Researcher: The target is Protein cef: MKRKIVQNCTNDEFEDVLFDPNLVVVQKEHTSKFTHLTSVYVYEKVGDKQPIYGVFREITEDGTTYWKEIY

The starting antibody Fv, with heavy (HC) and light (LC) chains each numbered sequentially, is: VH: QVQLQQSGPRLVRPSQTLSLTCAISGDSISSFGYEWSWIRQSPSRGLEWLGRTDHRRPWLDDYAVSVKSRITVNPDTSRNQFTLQLNSVTPEDTALYYCARMVINYGSGKFYLDYWGQGTLVTVSS VL: QSALTQPASVSGSPGQSITISCTGTSSDIGGYNFVSWYQQHPDKAPKVLLYEFNKRLSGVSSRFSGSKSGNTASLTISGLQAEDQADYHCSSLTIDGDVVFGGGTKLTVL

Structure prediction before any mutation:
Amino acid sequence: MKRKIVQNCTNDEFEDVLFDPNLVVVQKEHTSKFTHLTSVYVYEKVGDKQPIYGVFREITEDGTTYWKEIY
Amino acid sequence: QVQLQQSGPRLVRPSQTLSLTCAISGDSISSFGYEWSWIRQSPSRGLEWLGRTDHRRPWLDDYAVSVKSRITVNPDTSRNQFTLQLNSVTPEDTALYYCARMVINYGSGKFYLDYWGQGTLVTVSS
Amino acid sequence: QSALTQPASVSGSPGQSITISCTGTSSDIGGYNFVSWYQQHPDKAPKVLLYEFNKRLSGVSSRFSGSKSGNTASLTISGLQAEDQADYHCSSLTIDGDVVFGGGTKLTVL
């Protein structure tokens, strides 16, 4: 599947998706010594196997970055 | 140290299926932050990316348009390997085939293929 | 036809600098900064030198540098040495997430 990347998203854009009670979301966390990644996958409906987009926050020593993947 | 070891036939007849295997040691196919790819190389086309797999996010499996109708790439977590199947081959599929680990991170801007298999020269001929 | 255009060959003498270009479109080189460069010696797999068009992998000599302007990325090798004689490949992600390569450049050290 092709995907489109939207770089340089904001914390507000990320949080608007994560905390929207009307969206069907799955949140995943990955933590290592050097990075903490939060992945929020948005689905069209409950039970779908494929998300329609994802929003991401990665925290490293060099700062925090945000992006979006459109599926 | 990560190593990718390839196996598979070196001669395939036209119209048959080319099947190659890439076995991973020193890392897991399930490791975070990596996608697993097949690439081929020929004098006429140079390096050509064929496809990739990420078993944790199977909706991201993706193939080059030129082979999309004929190719599958399958992860096998139990054997820590992934395979290439290319159907209906012609002499134009003659090439040196590589598997590789892809480092990809859209936040930090990383994109590169850091570990490659040894290469398998596949000839498609009658 | 490769998706990215590289010169077929370049040459230089020991100690000189050479530059290899990699030209694409706004849908690849010009769309993102996801450009990587590879060195390939005869009968060996490619070895990554740079990512994000100008960032060196650990262990890669500072003689290798990269730049990007519009739809063209460039690899510069300074202080050319005999062991630099190899094929060089550029690669990019497209805006749709595909992986594309240049046609490759044979560097000859005279």
């Amino acid at each position: 599947m092709k995907r489109k990347i939207v770089q340089n998203c904001t914390n507000d854009e990320f949080e608007d998706v994560l905390f929207d009670p009307n969206l069907v979301v799955v949140q995943k966390e990955h933590t290592s010594k050097f990075t903490h990644l939060t992945s929020v996958y948005v689905y069209e409906k409950v039970g779908d196997k494929q998300p329609i987009y994802g929003v991401f926050r990665e925290i490293t020593e060099d700062g925090t970055t945000y992006w979006k993947e459109i599926y | 140290q990560v190593q990718l070891q390839q196996s598979g036939p070196r001669l395939v007849r036209p119209s048959q299926t080319l099947s190659l295997t890439c076995a991973i040691s020193g890392d897991s196919i399930s490791s975070f932050g990596y996608e697993w790819s097949w690439i081929r190389q020929s004098p006429s086309r140079g390096l050509e990316w064929l496809g990739r797999t990420d078993h944790r996010r199977p909706w991201l499996d993706d193939y080059a348009v030129s082979v999309k109708s004929r190719i599958t790439v399958n992860p096998d977590t139990s054997r820590n390997q992934f395979t290439l199947q290319l159907n209906s081959v012609t002499p134009e599929d003659t090439a040196l085939y590589y598997c590789a680990r892809m480092v990809i991170n859209y936040g930090s801007g990383k994109f590169y293929l850091d570990y490659w298999g040894q290469g398998t020269l596949v000839t498609v001929s009658s | 036809q490769s998706a990215l255009t590289q010169p077929a060959s370049v040459s230089g003498s020991p100690g000189q600098s050479i530059t290899i270009s990699c030209t694409g479109t706004s849908s690849d080189i010009g769309g993102y900064n996801f450009v990587s460069w590879y060195q390939q010696h005869p009968d060996k797999a490619p070895k990554v030198l740079l990512y994000e068009f100008n960032k060196r992998l650990s262990g890669v000599s500072s003689r290798f540098s990269g730049s990007k302007s519009g739809n063209t990325a460039s690899l510069t090798i300074s202080g050319l040495q005999a062991e630099d004689q190899a094929d060089y490949h550029c690669s990019s992600l497209t805006i749709d997430g595909d992986v594309v390569f240049g046609g490759g450049t044979k560097l000859t050290v005279l």

All structures and binding effects discussed here are computed predictions, not measurements.

Does HC Phe32Tyr/Arg57Phe/Tyr106Phe give the target a stronger partner than the starting design?

Modeller: No, a far weaker one is predicted. In the parent, HC Phe32 rests against target His30 and Leu37, HC Arg57 forms a salt bridge with target Glu69, and HC Tyr106 hydrogen-bonds to target Arg3. The mutations add a hydroxyl at the first site, remove the charge at the second and remove a hydroxyl at the third. Any could hurt, but the candidate has no reliable pose to examine.

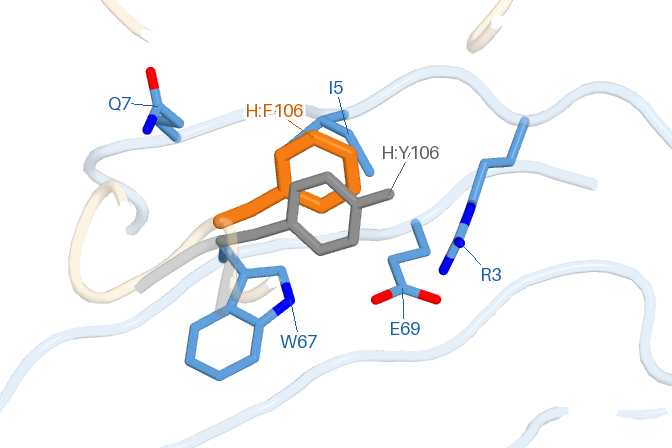
HC Tyr106Phe is overlaid on the parent's pose near target Arg3, Trp67 and Glu69, with the old side chain gray, the new one orange and target residues blue. Only one of the repeated predictions is pictured each time, with dashes for its possible hydrogen bonds; the discussion ignores those that don't recur across predictions.

Researcher: Judge HC Trp59Val/Leu60Met with LC Phe34His: does binding drop?

Modeller: Yes, predicted binding drops sharply. HC Trp59 spreads across target Tyr41, Gln50, Pro51 and Tyr71, HC Leu60 lies against target Arg3 and Tyr71, and LC Phe34 meets target Gln7. Valine probably cannot cover the surface that tryptophan does, though the candidate cannot be placed with confidence and the other mutations may contribute.

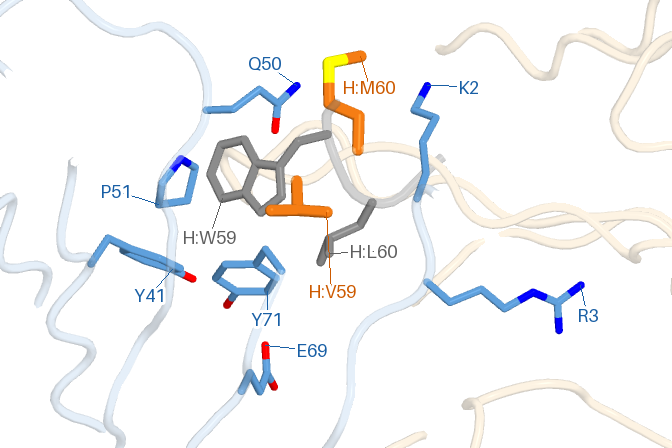
HC Trp59Val/Leu60Met is shown with target Arg3, Tyr41, Pro51 and Tyr71.

Researcher: Is the antibody a worse binder after HC Ile104Val?

Modeller: No, it is predicted to bind about the same, so the parent stays. This CDR-H3 isoleucine only grazes target Arg3, and valine makes no lasting contact. Removing a methyl group from such a marginal position seems to cost little.

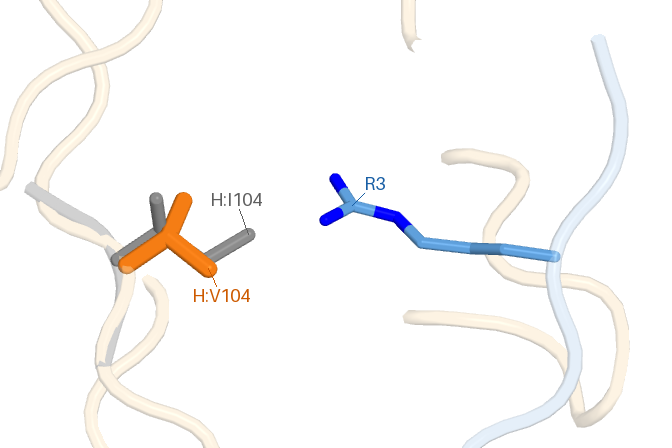
HC Ile104Val is shown beside target Arg3.

Researcher: Would swapping the parent for HC Gly33Arg/Tyr34Ser with LC Asp96Tyr improve our hit?

Modeller: Yes, a predicted improvement, and this becomes the parent. In CDR-H1, HC Arg33 forms a salt bridge with target Glu58 where glycine had no stable contact. HC position 34 stays unengaged. LC Tyr96 only brushes target Lys2 and Arg3, giving up the aspartate's backbone hydrogen bond. Target Arg3 also switches its salt bridge from HC Glu35 to HC Asp62, and HC Asp61 gains contacts with target Met1 and Lys2. The new charge pair at target Glu58 is a plausible cause, but it is not tested alone.

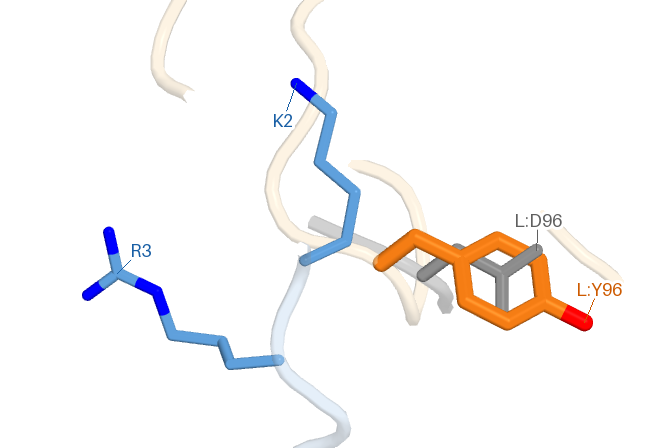
LC Asp96Tyr is shown with target Lys2 and Arg3.

Researcher: Does HC Phe32Leu/Trp59Tyr with LC Tyr32Leu bind more tightly than this parent?

Modeller: No, much less tightly in the prediction, with no dependable pose. Each mutation shrinks an aromatic contact residue: HC Phe32 on target His30 and Leu37, HC Trp59 on the patch around target Pro51, and LC Tyr32 on target Ile5. Leucine also lacks a hydroxyl to bond with the Ile5 backbone. Lost surface coverage may explain the result.

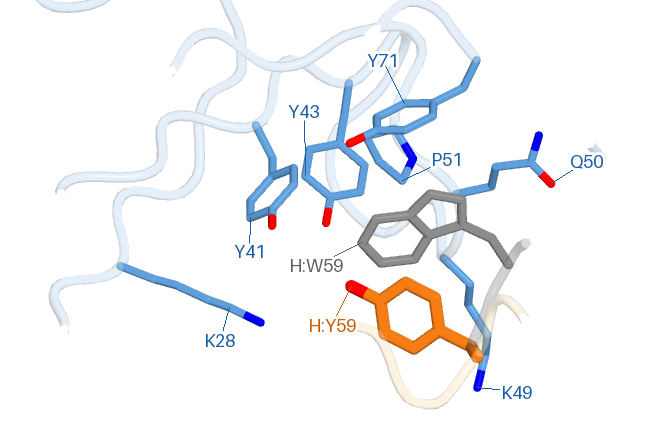
HC Trp59Tyr is overlaid on the parent's pose near target Tyr41, Gln50, Pro51 and Tyr71.

Researcher: Does HC Leu60Tyr alone make a stronger partner?

Modeller: No, a far weaker one is expected. This CDR-H2 leucine nestles against target Arg3 and Tyr71, and replacing it with tyrosine is enough to leave the binding mode uncertain. I infer that the site is particular about shape, and that a rigid, hydroxyl-tipped ring is a poor substitute for leucine's branched chain.

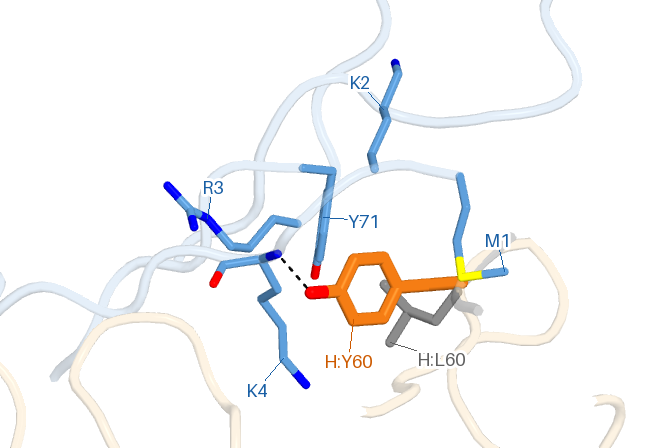
HC Leu60Tyr is shown with target Met1 through Lys4 and Tyr71.

Researcher: Judge HC Asp54Asn/Leu60Val/Gly107Trp: does binding drop?

Modeller: Yes, computed binding drops steeply, and no convincing pose emerges. Asparagine removes the charge with which HC Asp54 pairs with target Arg3, and valine shortens HC Leu60. Tryptophan adds great bulk where HC Gly107 skims target Thr65 and Trp67. Lost attraction, looser packing and crowding are all possible, and this candidate cannot separate them.

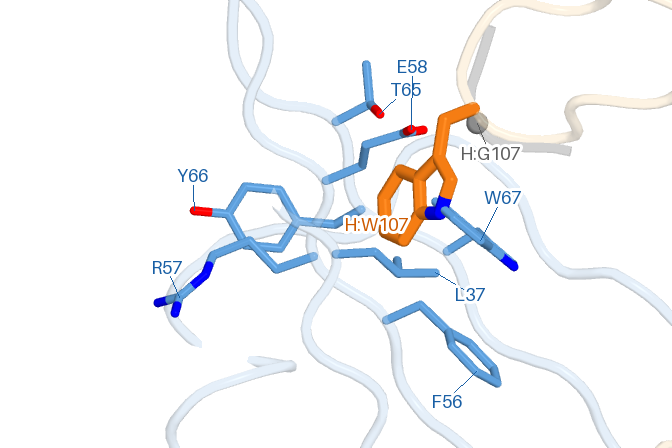
HC Gly107Trp is overlaid on the parent's pose near target Glu58, Thr65 and Trp67.

Researcher: Is it a worse binder after HC Arg52Gly/Asp54Ser with LC Phe34Tyr?

Modeller: Yes, it is predicted to bind far worse. HC Arg52 sits near the like charge of target Arg3, so removing it might ease repulsion, but the mutations also remove HC Asp54, which attracts that same arginine. Glycine could loosen CDR-H2 as well. LC Phe34 has only a glancing contact with target Gln7 in this parent. Without a trustworthy pose, the cause remains open.

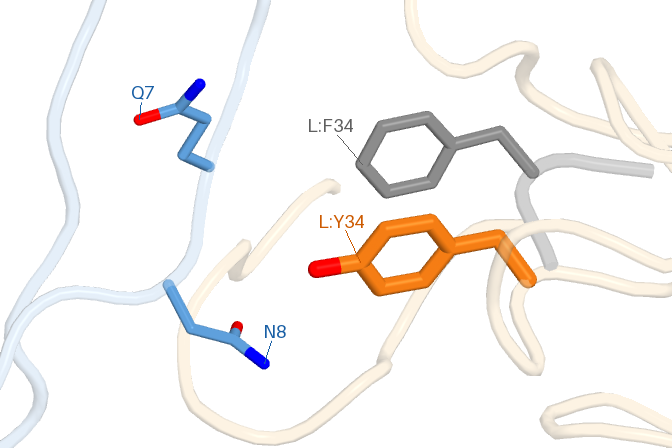
LC Phe34Tyr is shown with target Gln7 and Asn8.

Researcher: Would moving to LC Tyr32Val/Ile95Phe/Tyr96Asp improve our hit?

Modeller: No, a large predicted setback, with the complex left ill defined. Valine cannot reproduce the reach or the hydroxyl that LC Tyr32 offers target Ile5. Phenylalanine enlarges LC Ile95, which lightly touches target Arg3 through Ile5. LC Asp96 merely restores the starting residue, so I suspect the other two more.

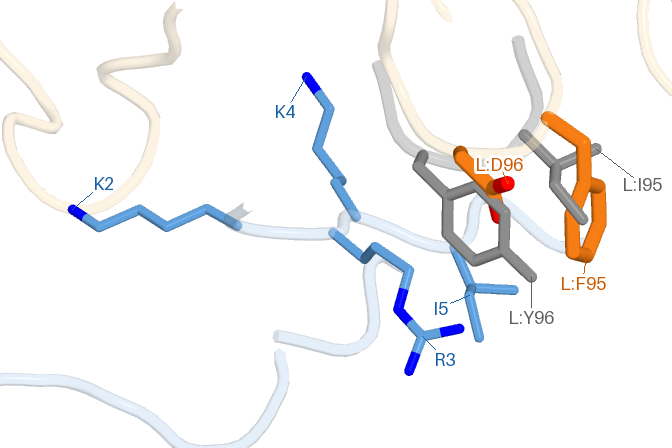
LC Ile95Phe/Tyr96Asp is shown with target Lys2 through Ile5.

Researcher: Does HC Trp59Phe/Leu60Trp with LC Tyr32Val bind more tightly?

Modeller: No, modelled binding is far looser, and the placement is unreliable. The candidate offers a smaller ring to the patch around target Pro51, puts a large one where HC Leu60 meets target Arg3 and Tyr71, and again removes the LC tyrosine from target Ile5. Staying hydrophobic is apparently not enough to preserve the fit across these sites.

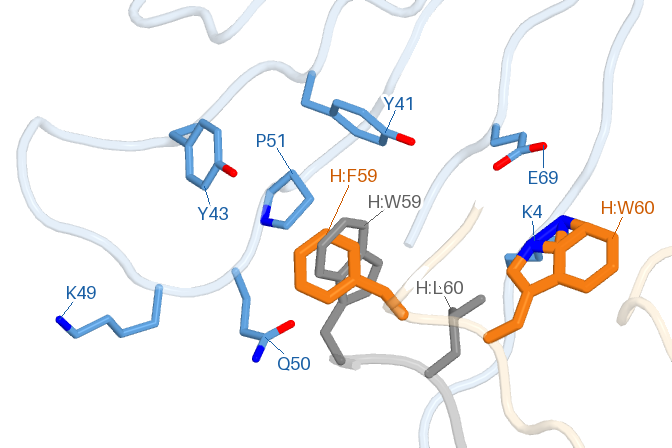
HC Trp59Phe/Leu60Trp is shown with target Tyr41, Gln50, Pro51 and Glu69.

Researcher: Does HC Met102Val/Gly109His with LC Gly31Glu give the target a stronger partner?

Modeller: Yes, a stronger one is predicted, and it becomes the parent. In CDR-L1, where glycine had no lasting contact, LC Glu31 lies along target Lys4 and forms a salt bridge with it. An acid suits this basic stretch of the target. Neither new HC residue holds a steady contact, although they could shape CDR-H3, so the credit may be shared.

Elsewhere, HC Arg57 gains a hydrogen bond to target Tyr71, and HC Tyr106 gains packing against target Val6 and Glu69. Target Arg3 loses its contact with HC Leu60 but is no longer close to the repelling charges of HC Arg52 and Arg57.

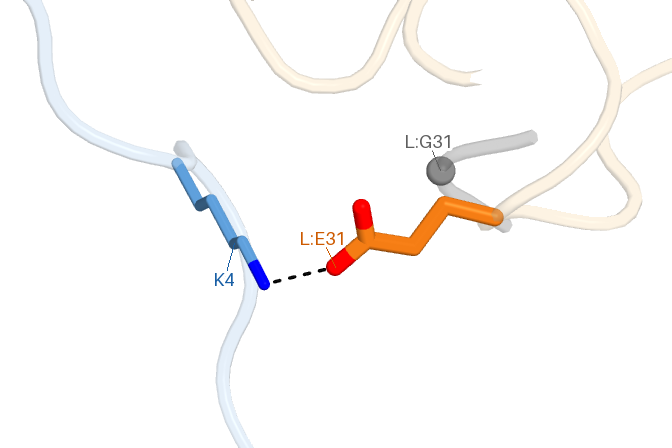
LC Gly31Glu is shown beside target Lys4.

Researcher: Judge LC Tyr32Asp/Leu93Trp/Tyr96Gln: does binding drop?

Modeller: Yes, predicted binding falls a long way, leaving no credible pose. In this parent, LC Tyr32 rests on target Val6 and bonds to its backbone, LC Tyr96 covers target Lys2 and Arg3, and LC Leu93 just reaches target Ile5. The candidate removes both rings and enlarges the leucine, which may spoil the fit along the target's N-terminal segment. The added negative charge does not rescue it.

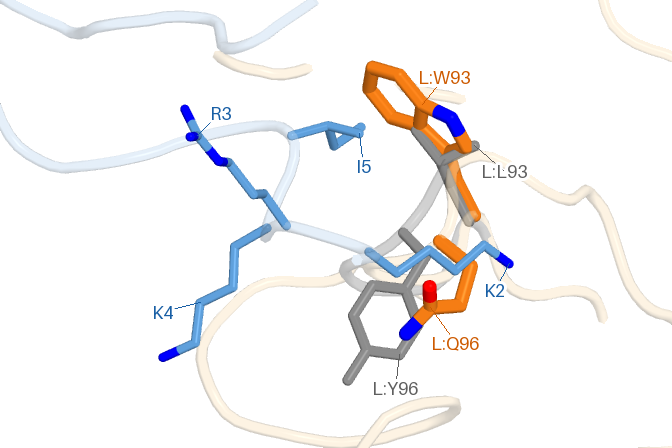
LC Leu93Trp/Tyr96Gln is overlaid on the parent's pose near target Lys2 through Ile5.

Researcher: Is it a worse binder after LC Ile95His alone?

Modeller: Yes, far worse by prediction. This CDR-L3 isoleucine presses against target Lys4 and makes a backbone-to-backbone hydrogen bond with target Ile5. Histidine only skims target Lys4 through Val6. The LC Glu31 salt bridge and the bond from HC Arg57 to target Tyr71 disappear, while target Lys4 meets HC Leu60 and Tyr106 instead. The branched, nonpolar side chain probably helps keep the two backbones aligned.

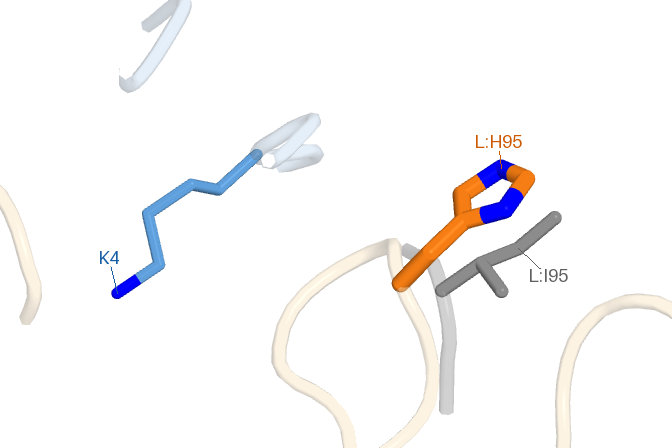
LC Ile95His is shown beside target Lys4.

Researcher: Would swapping to HC Phe32Tyr/Asn105Gly with LC Tyr96Phe improve our hit?

Modeller: No, a major setback is predicted. HC Tyr32 keeps target His30 but loses Leu37, perhaps because a hydroxyl suits that nonpolar neighbour poorly. HC Gly105 gives up the asparagine's hydrogen bond to target Glu58. LC Phe96 only grazes target Arg3, where tyrosine covers Lys2 and Arg3. The LC Glu31 salt bridge goes too. Every mutated site loses something, so none can take the blame alone.

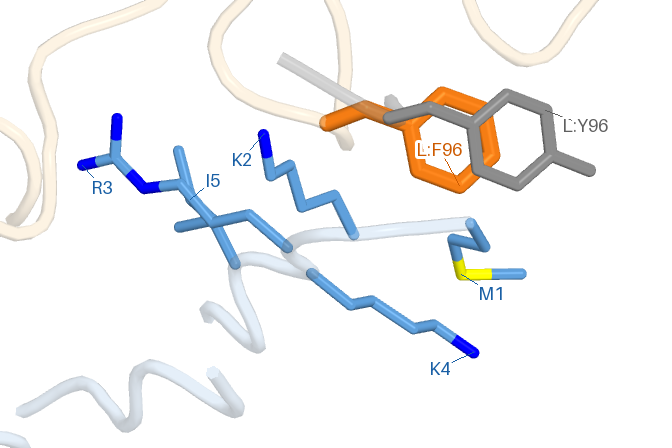
LC Tyr96Phe is shown with target Met1 through Ile5.

Researcher: On the current parent, does HC Ile104Val bind more tightly?

Modeller: Yes, it is predicted to bind more tightly, and it is carried forward. Neither isoleucine nor valine steadily touches the target here. Target Ile5 now rests against LC Leu93 instead of HC Tyr106, which suggests an indirect adjustment, though the contacts do not really explain the gain. The same mutation is neutral in the starting design, so its effect appears to depend on the surrounding sequence.

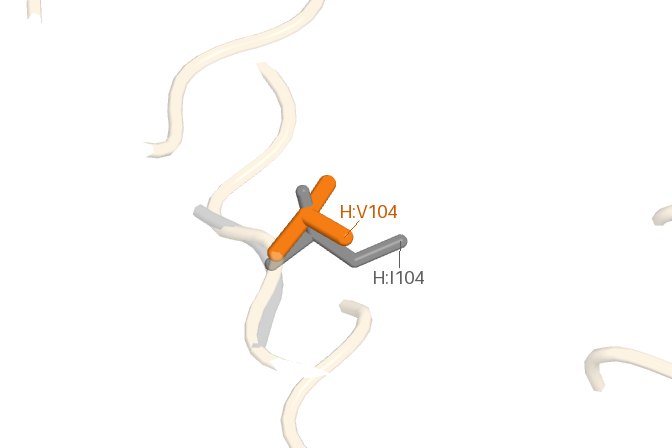
HC Ile104Val is shown with no target residue near enough to draw.

Researcher: Does HC Gly107Ser make a stronger partner?

Modeller: No, a much weaker one in the prediction. Glycine lightly touches target Thr65 and Trp67, whereas serine hydrogen-bonds to target Glu58 and Thr65 and leans on Trp67. However, the pose shifts, and HC Arg57 loses its hold on target Tyr41 and Tyr71. The local gains seem to come at the cost of the wider fit, which may need the small size or backbone freedom of glycine.

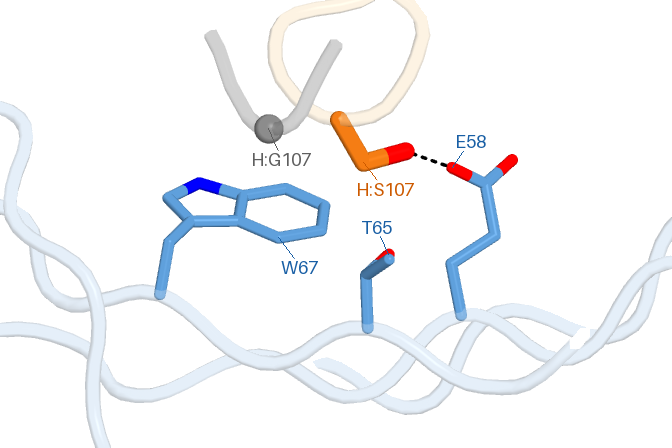
HC Gly107Ser is shown with target Glu58, Thr65 and Trp67.

Researcher: Judge HC Arg57Phe on its own: does binding drop?

Modeller: Yes, computed binding drops heavily. The arginine hydrogen-bonds to target Tyr41 and Tyr71 and pairs with target Glu69. Phenylalanine sits against target Tyr41, Pro51 and Tyr71 but supplies neither charge nor hydrogen bonds. The pose moves, HC Trp59 loses target Tyr41, and target Lys4 leaves LC Glu31 for HC Glu35 and Asp54. Despite its aromatic rings, this patch appears to need arginine's polar interactions.

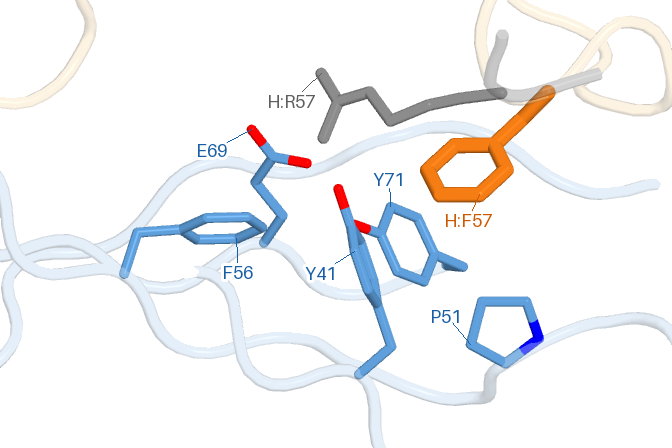
HC Arg57Phe is shown with target Tyr41, Pro51, Glu69 and Tyr71.

Researcher: Is it a worse binder after HC Phe32Tyr/Arg33Ile with LC Leu93Tyr?

Modeller: Yes, it is expected to bind far worse. HC Tyr32 again loses target Leu37, HC Ile33 cannot keep the salt bridge with target Glu58, and LC Tyr93 loses the leucine's contact with target Ile5. HC Arg57 also gives up its hydrogen bonds to the target tyrosines. New packing between HC Tyr106 and target Trp67 apparently fails to compensate.

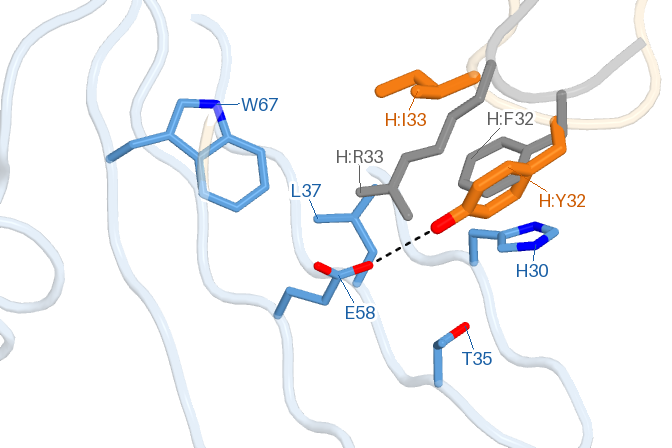
HC Phe32Tyr/Arg33Ile is shown with target His30, Leu37 and Glu58.

Researcher: Which design is best overall?

Modeller: The one carrying HC Gly33Arg/Tyr34Ser/Met102Val/Ile104Val/Gly109His and LC Gly31Glu/Asp96Tyr. It is predicted to bind far better than the start, with a confidently modelled interface.

Its sequence is: VH: QVQLQQSGPRLVRPSQTLSLTCAISGDSISSFRSEWSWIRQSPSRGLEWLGRTDHRRPWLDDYAVSVKSRITVNPDTSRNQFTLQLNSVTPEDTALYYCARVVVNYGSHKFYLDYWGQGTLVTVSS VL: QSALTQPASVSGSPGQSITISCTGTSSDIGEYNFVSWYQQHPDKAPKVLLYEFNKRLSGVSSRFSGSKSGNTASLTISGLQAEDQADYHCSSLTIYGDVVFGGGTKLTVL

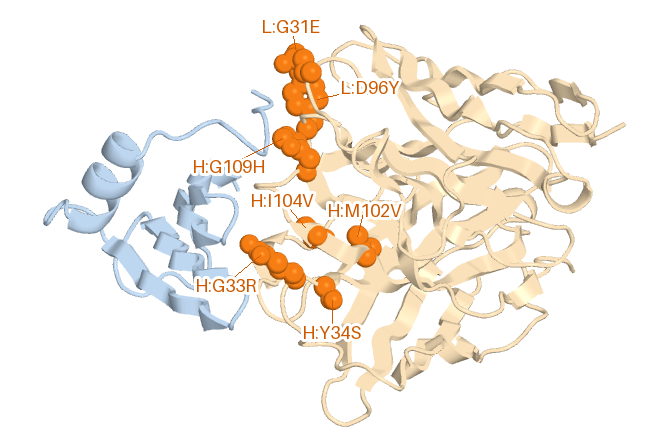
The final complex is shown with the target pale blue, the binder pale orange and side chains that differ from the start as orange spheres.

Researcher: What does this target want from a binder?

Modeller: The predictions favor well-placed complementary charges: HC Arg57 at target Glu69 and its neighbouring tyrosines, HC Arg33 at target Glu58 alongside a hydrogen bond from HC Asn105, and LC Glu31 at target Lys4.

They also favor closely fitted aromatic and aliphatic side chains. HC Phe32 covers target His30 and Leu37, HC Trp59 spans the patch around target Pro51, and HC Leu60 meets target Tyr71. The target's N-terminal segment is held by the rings of LC Tyr32, LC Tyr96 and HC Tyr106 and by the branched chains of LC Leu93 and Ile95, with LC Tyr32 and Ile95 also bonding to its backbone.

Single mutations give the clearest case for keeping HC Arg57, Leu60 and Gly107 and LC Ile95; the other preferences rest on contacts and combined changes. The predictions argue against shrinking the contact aromatics, putting rings in place of the branched contact residues, neutralizing the salt bridges, or adding a side chain at HC position 107, even one that makes new hydrogen bonds.